# Shaping a minibinder against endoribonuclease YbeY

A histidine on a helix of endoribonuclease YbeY, from an Eubacteriaceae bacterium, both presses against and hydrogen-bonds to a tryptophan of our 72-residue starting minibinder.

Target: MMKIQINIHNQTKLDVPKEYEKLFQQCAETVFADSEECYEIGLNIVEEEEIQRLNRDYRKVDKVTDVLSFFLNDEDMAEQDGYIYLGDVILCAKQAQRQAKDYGHSLQREMMYLFVHALLHLKGYDHMQEAEKAQMRKEEEKVMKSIGLERI

Starting binder: MKYLVSEHYILVRDKNGKEEWIQVSVTYRERNKKTGRTLTLRVWPRSYKMRPLLEDGEILKSSVKIYEEEEE

In silico complex, binder last:
């Protein structure tokens, strides 16, 4: 039984290769390897219009963004088939493509980096102060290294 | 009904000394009127502009704005 289940919903015309799906799952398993609970997370790959709408609706910022992390936390966390639904990652493929080009990274590396960043938020990491930022960046690097996509 | 609970910000200084407030997260709650239980939703944005500030900038301070909870 897996510690973490990633449900991938691609709402774009971009094909998501099978190797990307495996990498998404590997990242999640690395991030949540030490968790006592089993979690389920939705990964929604969307177009610019949809992430702009979500950004507007939830943050009142009418702009495209690269990733949004939606964490669900309640007193009545519902288990289904032994999994607790933790939340959703919304990832804009077109924005990731632009960023990959600008930073000189592959699309694969950029998408995995954004996904790992979002997963760490869902696990409870943040960057409200330097010490938190440093720890979160350390965890990001650890996960990226585990899939062979670390920064050189 | 979903309602705003808090907004979290950091003040970041970039490598040129320019300071800018950026929003790190926003938190909402929704009360289930039938059960009286609450669901908390927290959203973290990430933007192209935010990345260099987090990677190369210095966090000078943080700010959290908390809103009163509605009872209805």
């Amino acid at each position: 039984m897996m510690k973490i289940q990633i449900n991938i919903h691609n709402q774009t015309k971009l094909d998501v290769p099978k190797e990307y799906e495996k990498l998404f799952q590997q990242c999640a398993e690395t991030v949540f390897a030490d968790s006592e609970e089993c979690y389920e997370i939705g990964l929604n790959i969307v177009e610019e219009e949809e992430i702009q709408r979500l950004n507007r609706d939830y943050r009142k910022v009418d702009k495209v963004t690269d990733v949004l992390s939606f964490f669900l936390n309640d007193e009545d966390m519902a288990e289904q088939d032994g999994y607790i639904y933790l939340g959703d990652v919304i990832l804009c493929a077109k924005q990731a493509q632009r960023q990959a080009k600008d930073y000189g990274h592959s699309l694969q590396r950029e998408m995995m980096y954004l996904f790992v960043h979002a997963l760490l938020h869902l696990k409870g990491y943040d960057h409200m102060q330097e010490a938190e930022k440093a720890q979160m960046r350390k965890e990001e690097e650890k996960v990226m290294k585990s899939i062979g996509l670390e920064r050189i | 009904m979903k309602y705003l609970v808090s907004e979290h910000y950091i003040l970041v200084r970039d490598k040129n000394g320019k300071e800018e407030w950026i929003q790190v997260s926003v938190t909402y709650r929704e009360r289930n009127k039938k059960t009286g239980r609450t669901l908390t939703l927290r959203v973290w944005p990430r933007s192209y502009k935010m990345r260099p500030l987090l990677e190369d900038g210095e966090i000078l301070k943080s700010s959290v704005k908390i809103y009163e909870e509605e009872e209805e």

That pair is target H121 and binder W44. The tryptophan sits on the binder's third strand, which pairs with a target strand through backbone hydrogen bonds. All structures here are computed, and so is every verdict on whether a swap helps, hurts or preserves binding; nothing is measured. Each mutant is made from the incumbent, the best design so far, and compared with it. Swaps always name binder residues.

## 1. Y9F, L54F, V64T

Helix residue L54 rests on target H127, strand residue Y9 grazes target M128, and V64 has no lasting contact. The mutant is predicted to bind worse. F54 lies against target H127 and K133, while binder Y48 loses its hydrogen bond to target D102. The larger ring may shift the fit, but no swap can be singled out.

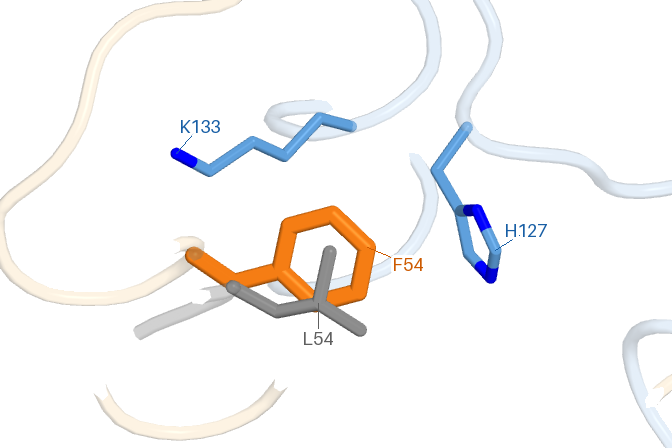
L54F beside target H127 and K133, with the old side chain gray, the new one orange and target residues blue. Throughout, dashed lines are the polar contacts of just the one model drawn; only those that persist from model to model count as bonds in the text.

## 2. L39K

On the pairing strand, L39 leans on target L72 and D74. Lysine is predicted to destabilize the complex severely. No reliable binding mode emerges. Despite the nearby aspartate, this spot probably needs a nonpolar partner for the target leucine.

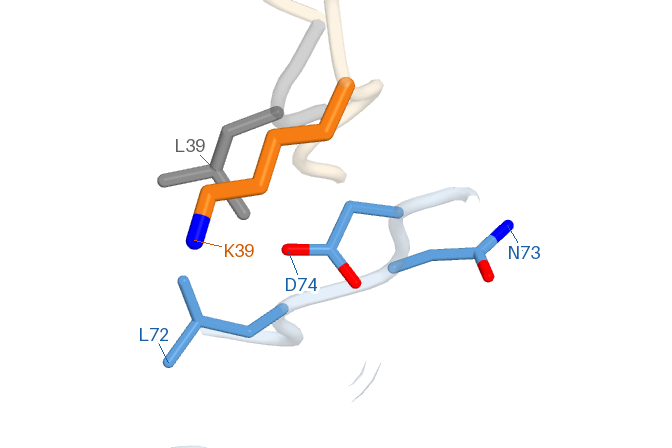
L39K, superimposed on the incumbent's pose, with target L72, N73 and D74.

## 3. R46A, R51D, I59S

Strand residue R46 hydrogen-bonds to target Y113 and H117, helix residue R51 forms a salt bridge with target E110, and fourth-strand I59 covers target M128 to E130 and K133. The predicted effect is strongly negative. A46 only brushes the target, D51 disengages, and S59 retains only target E130. Lost surface coverage and the charge reversal may both contribute.

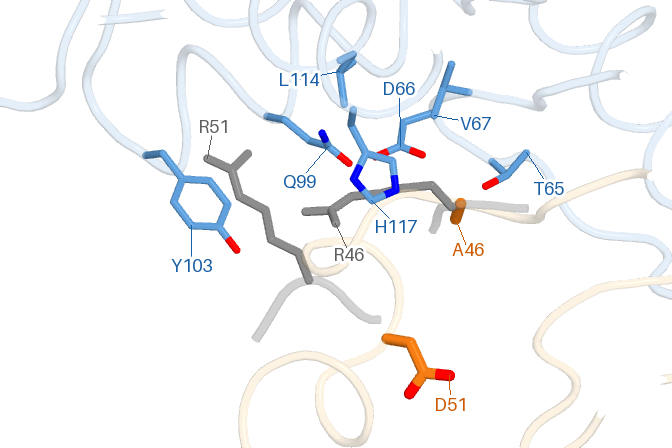
R46A and R51D near target V67, Y103 and H117.

## 4. R42K

R42 pairs its backbone with target F71 and its charge with target D126. The swap is predicted to be tolerated, with no clear gain, so it is not kept. K42 holds the backbone bond and lies against target F71, which perhaps offsets the missing salt bridge.

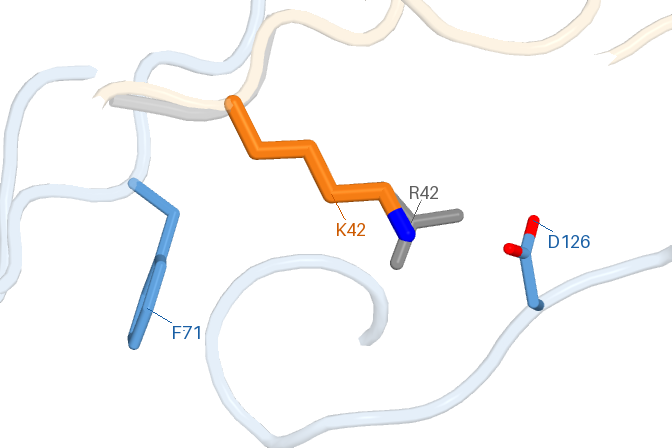
R42K with target F71 and D126.

## 5. T40G

T40 shares a backbone hydrogen bond with target N73. This mutant is expected to be a much weaker binder, and its placement becomes uncertain. Glycine can make the same bond, so the likely problem is a more flexible strand.

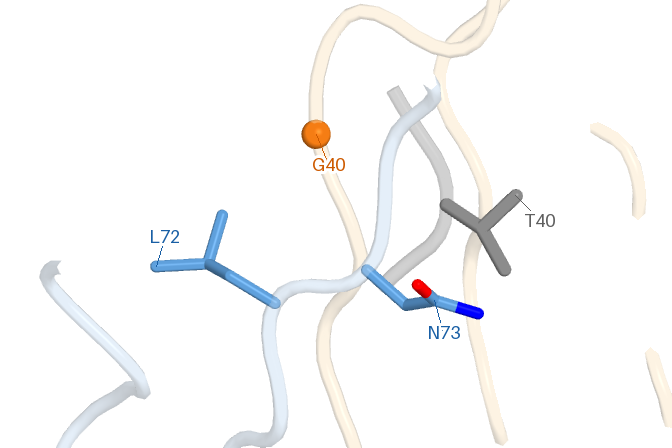
T40G, overlaid on the incumbent's pose, with target L72 and N73.

## 6. R42K, R46L, Y48E

R42 bridges to target D126, R46 reaches target Y113 and H117, and loop residue Y48 touches target Q99, D102 and Y103. Together the swaps are predicted to stabilize the complex, and this mutant becomes the incumbent.

K42 keeps the salt bridge here. L46 preserves the backbone pairing and sits against target V67 and H117. E48 hydrogen-bonds to target Q95, although it lies near the like charge of target D102. Since R42K alone is neutral, the gain probably involves position 46, position 48 or both.

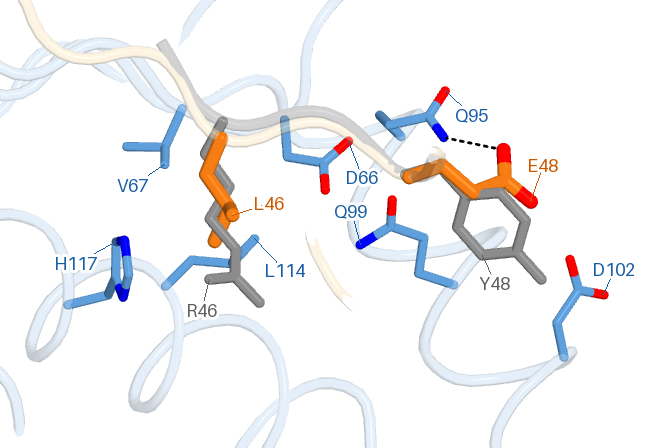
R46L and Y48E among target V67, Q95, D102 and H117.

## 7. R51M, E55S, E58V

In the binder helix, R51 contacts target Y103, Y113 and E110, while E55 contacts target R137 and R151. Fourth-strand E58 skims target E130 and K133. The combination is predicted to be damaging. M51 keeps only target Y113, S55 grazes target R137, and V58 settles on target E130. Losing the salt bridges to target E110 and R151 is a plausible cause.

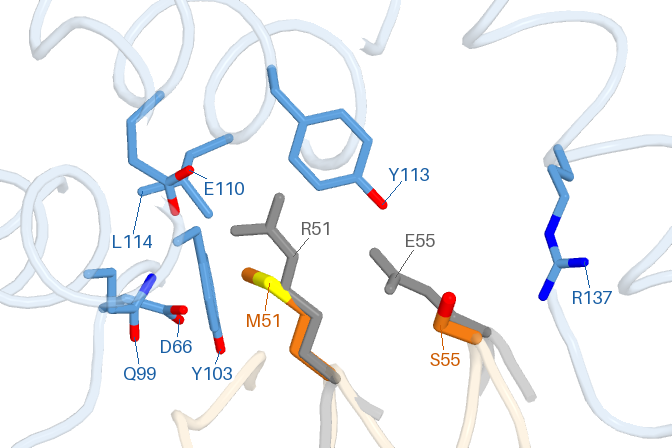
R51M and E55S with target Y103, E110, Y113 and R137.

## 8. D56P

Helix residue D56 makes only glancing contact with target R137. With proline, the design is predicted to bind far worse, and no dependable pose remains. Proline lacks the amide hydrogen a helix uses, so it may distort the binder itself.

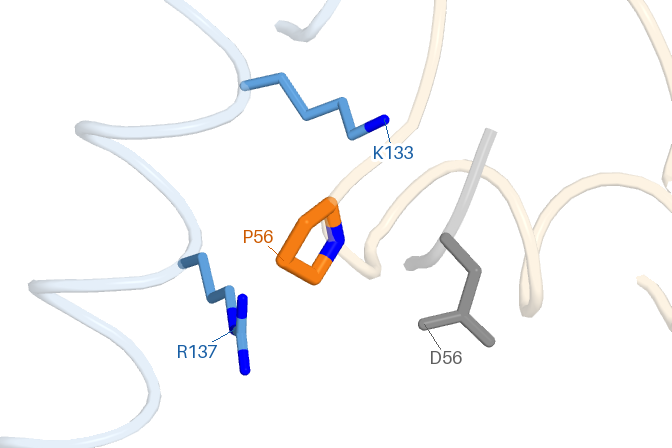
D56P near target K133 and R137.

## 9. V26H, K42V, L54I

Second-strand V26 brushes target Y58 and R59, K42 engages target F71 and D126, and L54 rests on target H127. A much weaker binder is expected. Its position on the target is unresolved, so contacts cannot tell us which swap is responsible.

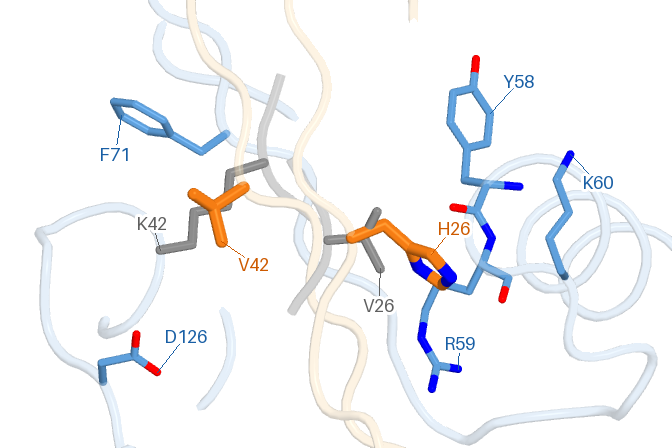
K42V and V26H, superimposed on the incumbent's pose, with target Y58, R59, F71 and D126.

## 10. L46D

L46 lies against target V67 and H117 and pairs with the backbone of target D66 and V67. The predicted effect is negative. D46 retains most of these contacts but loses the backbone bond to target D66, whose negative charge probably repels it.

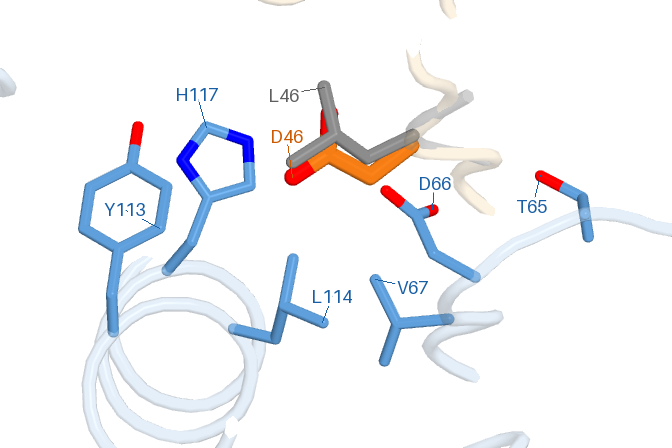
L46D beside target D66, V67 and H117.

## 11. W44Y, L46D, L54R

W44 nestles among target S69, F71 and H121, hydrogen-bonding to H121 and D126. L46 touches target V67 and H117, and L54 touches target H127. These swaps are predicted to destabilize the complex greatly. Y44 loses target F71 and the side-chain hydrogen bonds, and D46 again faces target D66, although R54 gains a salt bridge to target E140. The drop exceeds that of L46D alone, suggesting added harm from one or both other swaps.

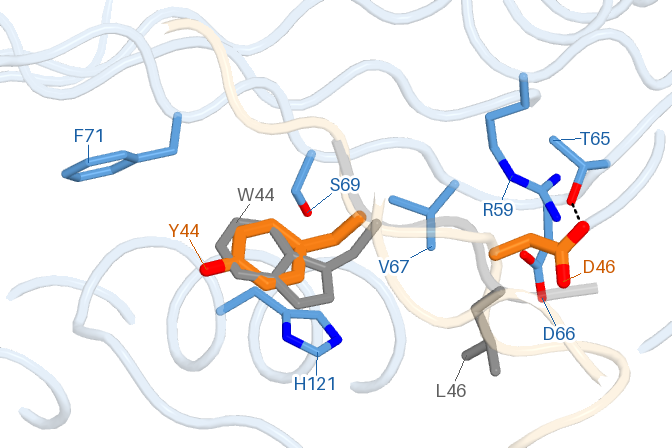
W44Y and L46D with target D66, S69, F71 and H121.

## 12. Q23E, W44Y, L46I

Second-strand Q23 hydrogen-bonds to target R59, W44 spans target F71 and H121, and L46 meets target V67 and H117. The mutant is predicted to bind much worse. E23 forms a salt bridge with target R59 and I46 reproduces leucine's contacts, but Y44 suffers the same losses as before. The smaller ring is the leading suspect, though it is not tested alone.

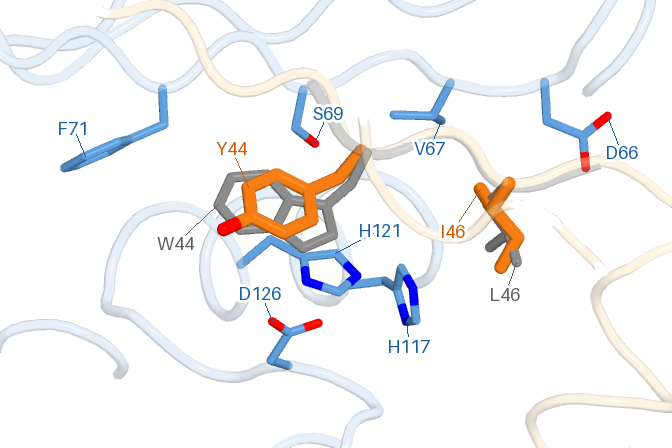
W44Y and L46I with target V67, F71, H117, H121 and D126.

## 13. E58K

Binder E58 only skims target E130 and K133. Reversing its charge is predicted to be advantageous, and the swap joins the incumbent. K58 rests against target E130, and the backbone of binder L54 gains a hydrogen bond to target R137. A positive side chain plausibly suits the neighboring glutamate better, although no salt bridge appears.

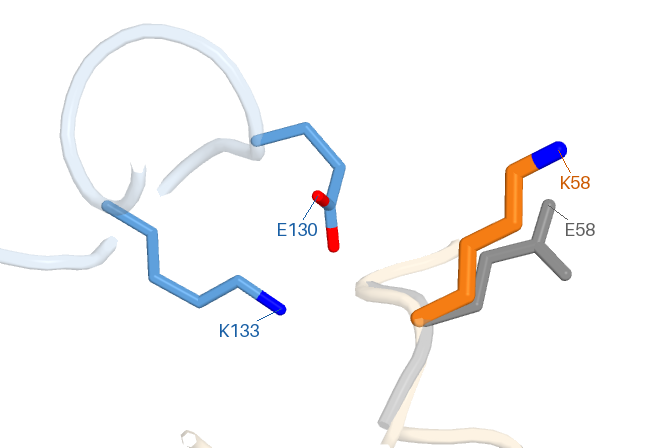
E58K beside target E130 and K133.

## 14. L39K

In the updated incumbent, L39 still leans on target L72 and D74. Lysine is again predicted to be highly damaging, leaving no trustworthy pose. Gains elsewhere apparently cannot make up for this loss.

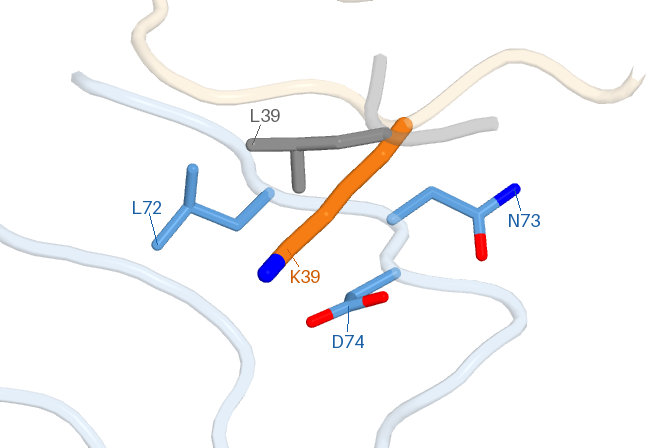
L39K, overlaid on the incumbent's pose, near target L72, N73 and D74.

## 15. L39V, L41M, L46F

Along the pairing strand, L39 touches target L72 and D74, L41 touches target Y58 and F70, and L46 touches target V67 and H117. Predicted binding is essentially unchanged, and the incumbent stays. V39 and M41 keep the same partners, while F46 extends to target Y113 and L114. These positions seem to accept some nonpolar alternatives, but broader contact need not bring a gain.

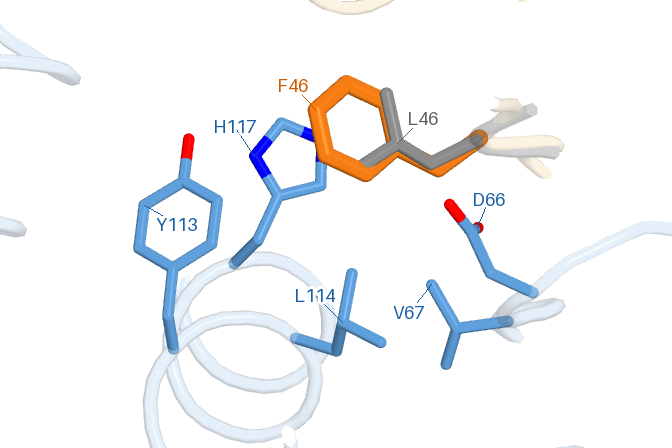
L46F among target V67, Y113, L114 and H117.

## 16. L54D

L54 rests on target H127, and its backbone hydrogen-bonds to target K133 and R137. Aspartate is expected to give a far weaker binder. D54 holds no stable contact, probably because a short, charged side chain prefers water to the surface leucine covers.

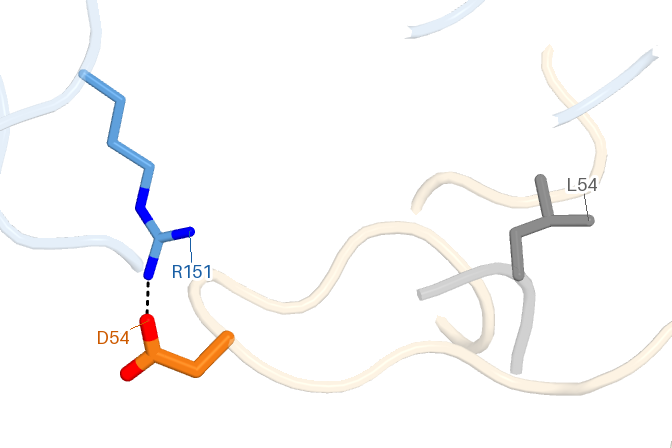
L54D, with the incumbent superimposed on the mutant's pose and target R151 drawn.

## 17. Y28K, L39V, E55L

Second-strand Y28 lies against target Y58 and hydrogen-bonds to its backbone. L39 touches target L72 and D74, and the backbone of E55 bonds to target R137. The predicted effect is sharply negative, and the mutant cannot be placed reliably. Because valine is tolerated in mutant 15, suspicion falls on Y28K or E55L, without separating them.

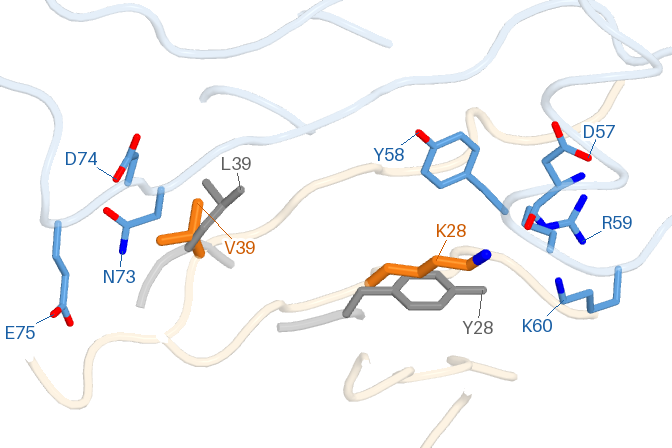
L39V and Y28K, overlaid on the incumbent's pose, with target Y58, R59 and D74.

## 18. L39W

L39 sits against target L72 and D74. Tryptophan is predicted to destabilize the complex substantially. W39 retains only target D74, and binder T38 loses its backbone pairing with target E75. Given the lysine and valine results, this position seems to need modest size as well as nonpolar character.

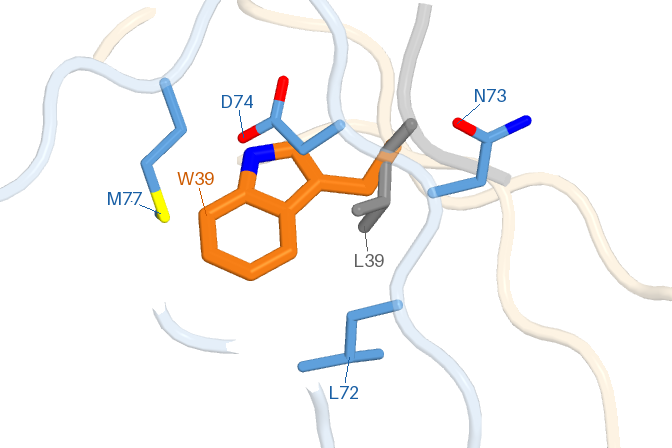
L39W near target L72, N73, D74 and M77.

## The best design and what YbeY favors

Mutant 13, carrying R42K, R46L, Y48E and E58K, is the best design and is predicted to bind far better than the start.

Final binder: MKYLVSEHYILVRDKNGKEEWIQVSVTYRERNKKTGRTLTLKVWPLSEKMRPLLEDGKILKSSVKIYEEEEE

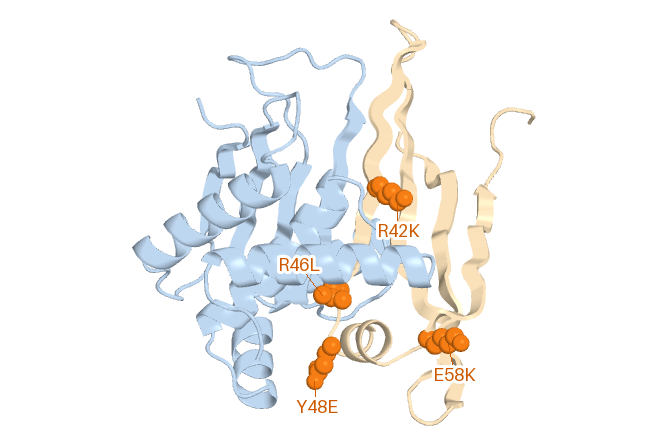
The final complex, with the target pale blue, the binder pale orange and side chains that differ from the start as orange spheres.

The predictions favor a binder strand, roughly positions 38 to 46, paired along target D66 to E75. They favor a compact nonpolar residue at 39, nonpolar residues at 41 and 43 against target Y58 and F70, and lysine or arginine at 42. Tryptophan appears preferable at 44, and leucine or phenylalanine suits 46, though both lessons rest partly on combined swaps.

Beyond that strand, the favored binder has leucine at 54 against target H127 and lysine at 58 beside target E130. It also carries Y28, E48, R51 and I59, whose individual contributions remain uncertain. The predictions argue against lysine or tryptophan at binder position 39, aspartate at 46 or 54, glycine at 40 in the pairing strand, and proline at 56 in the helix.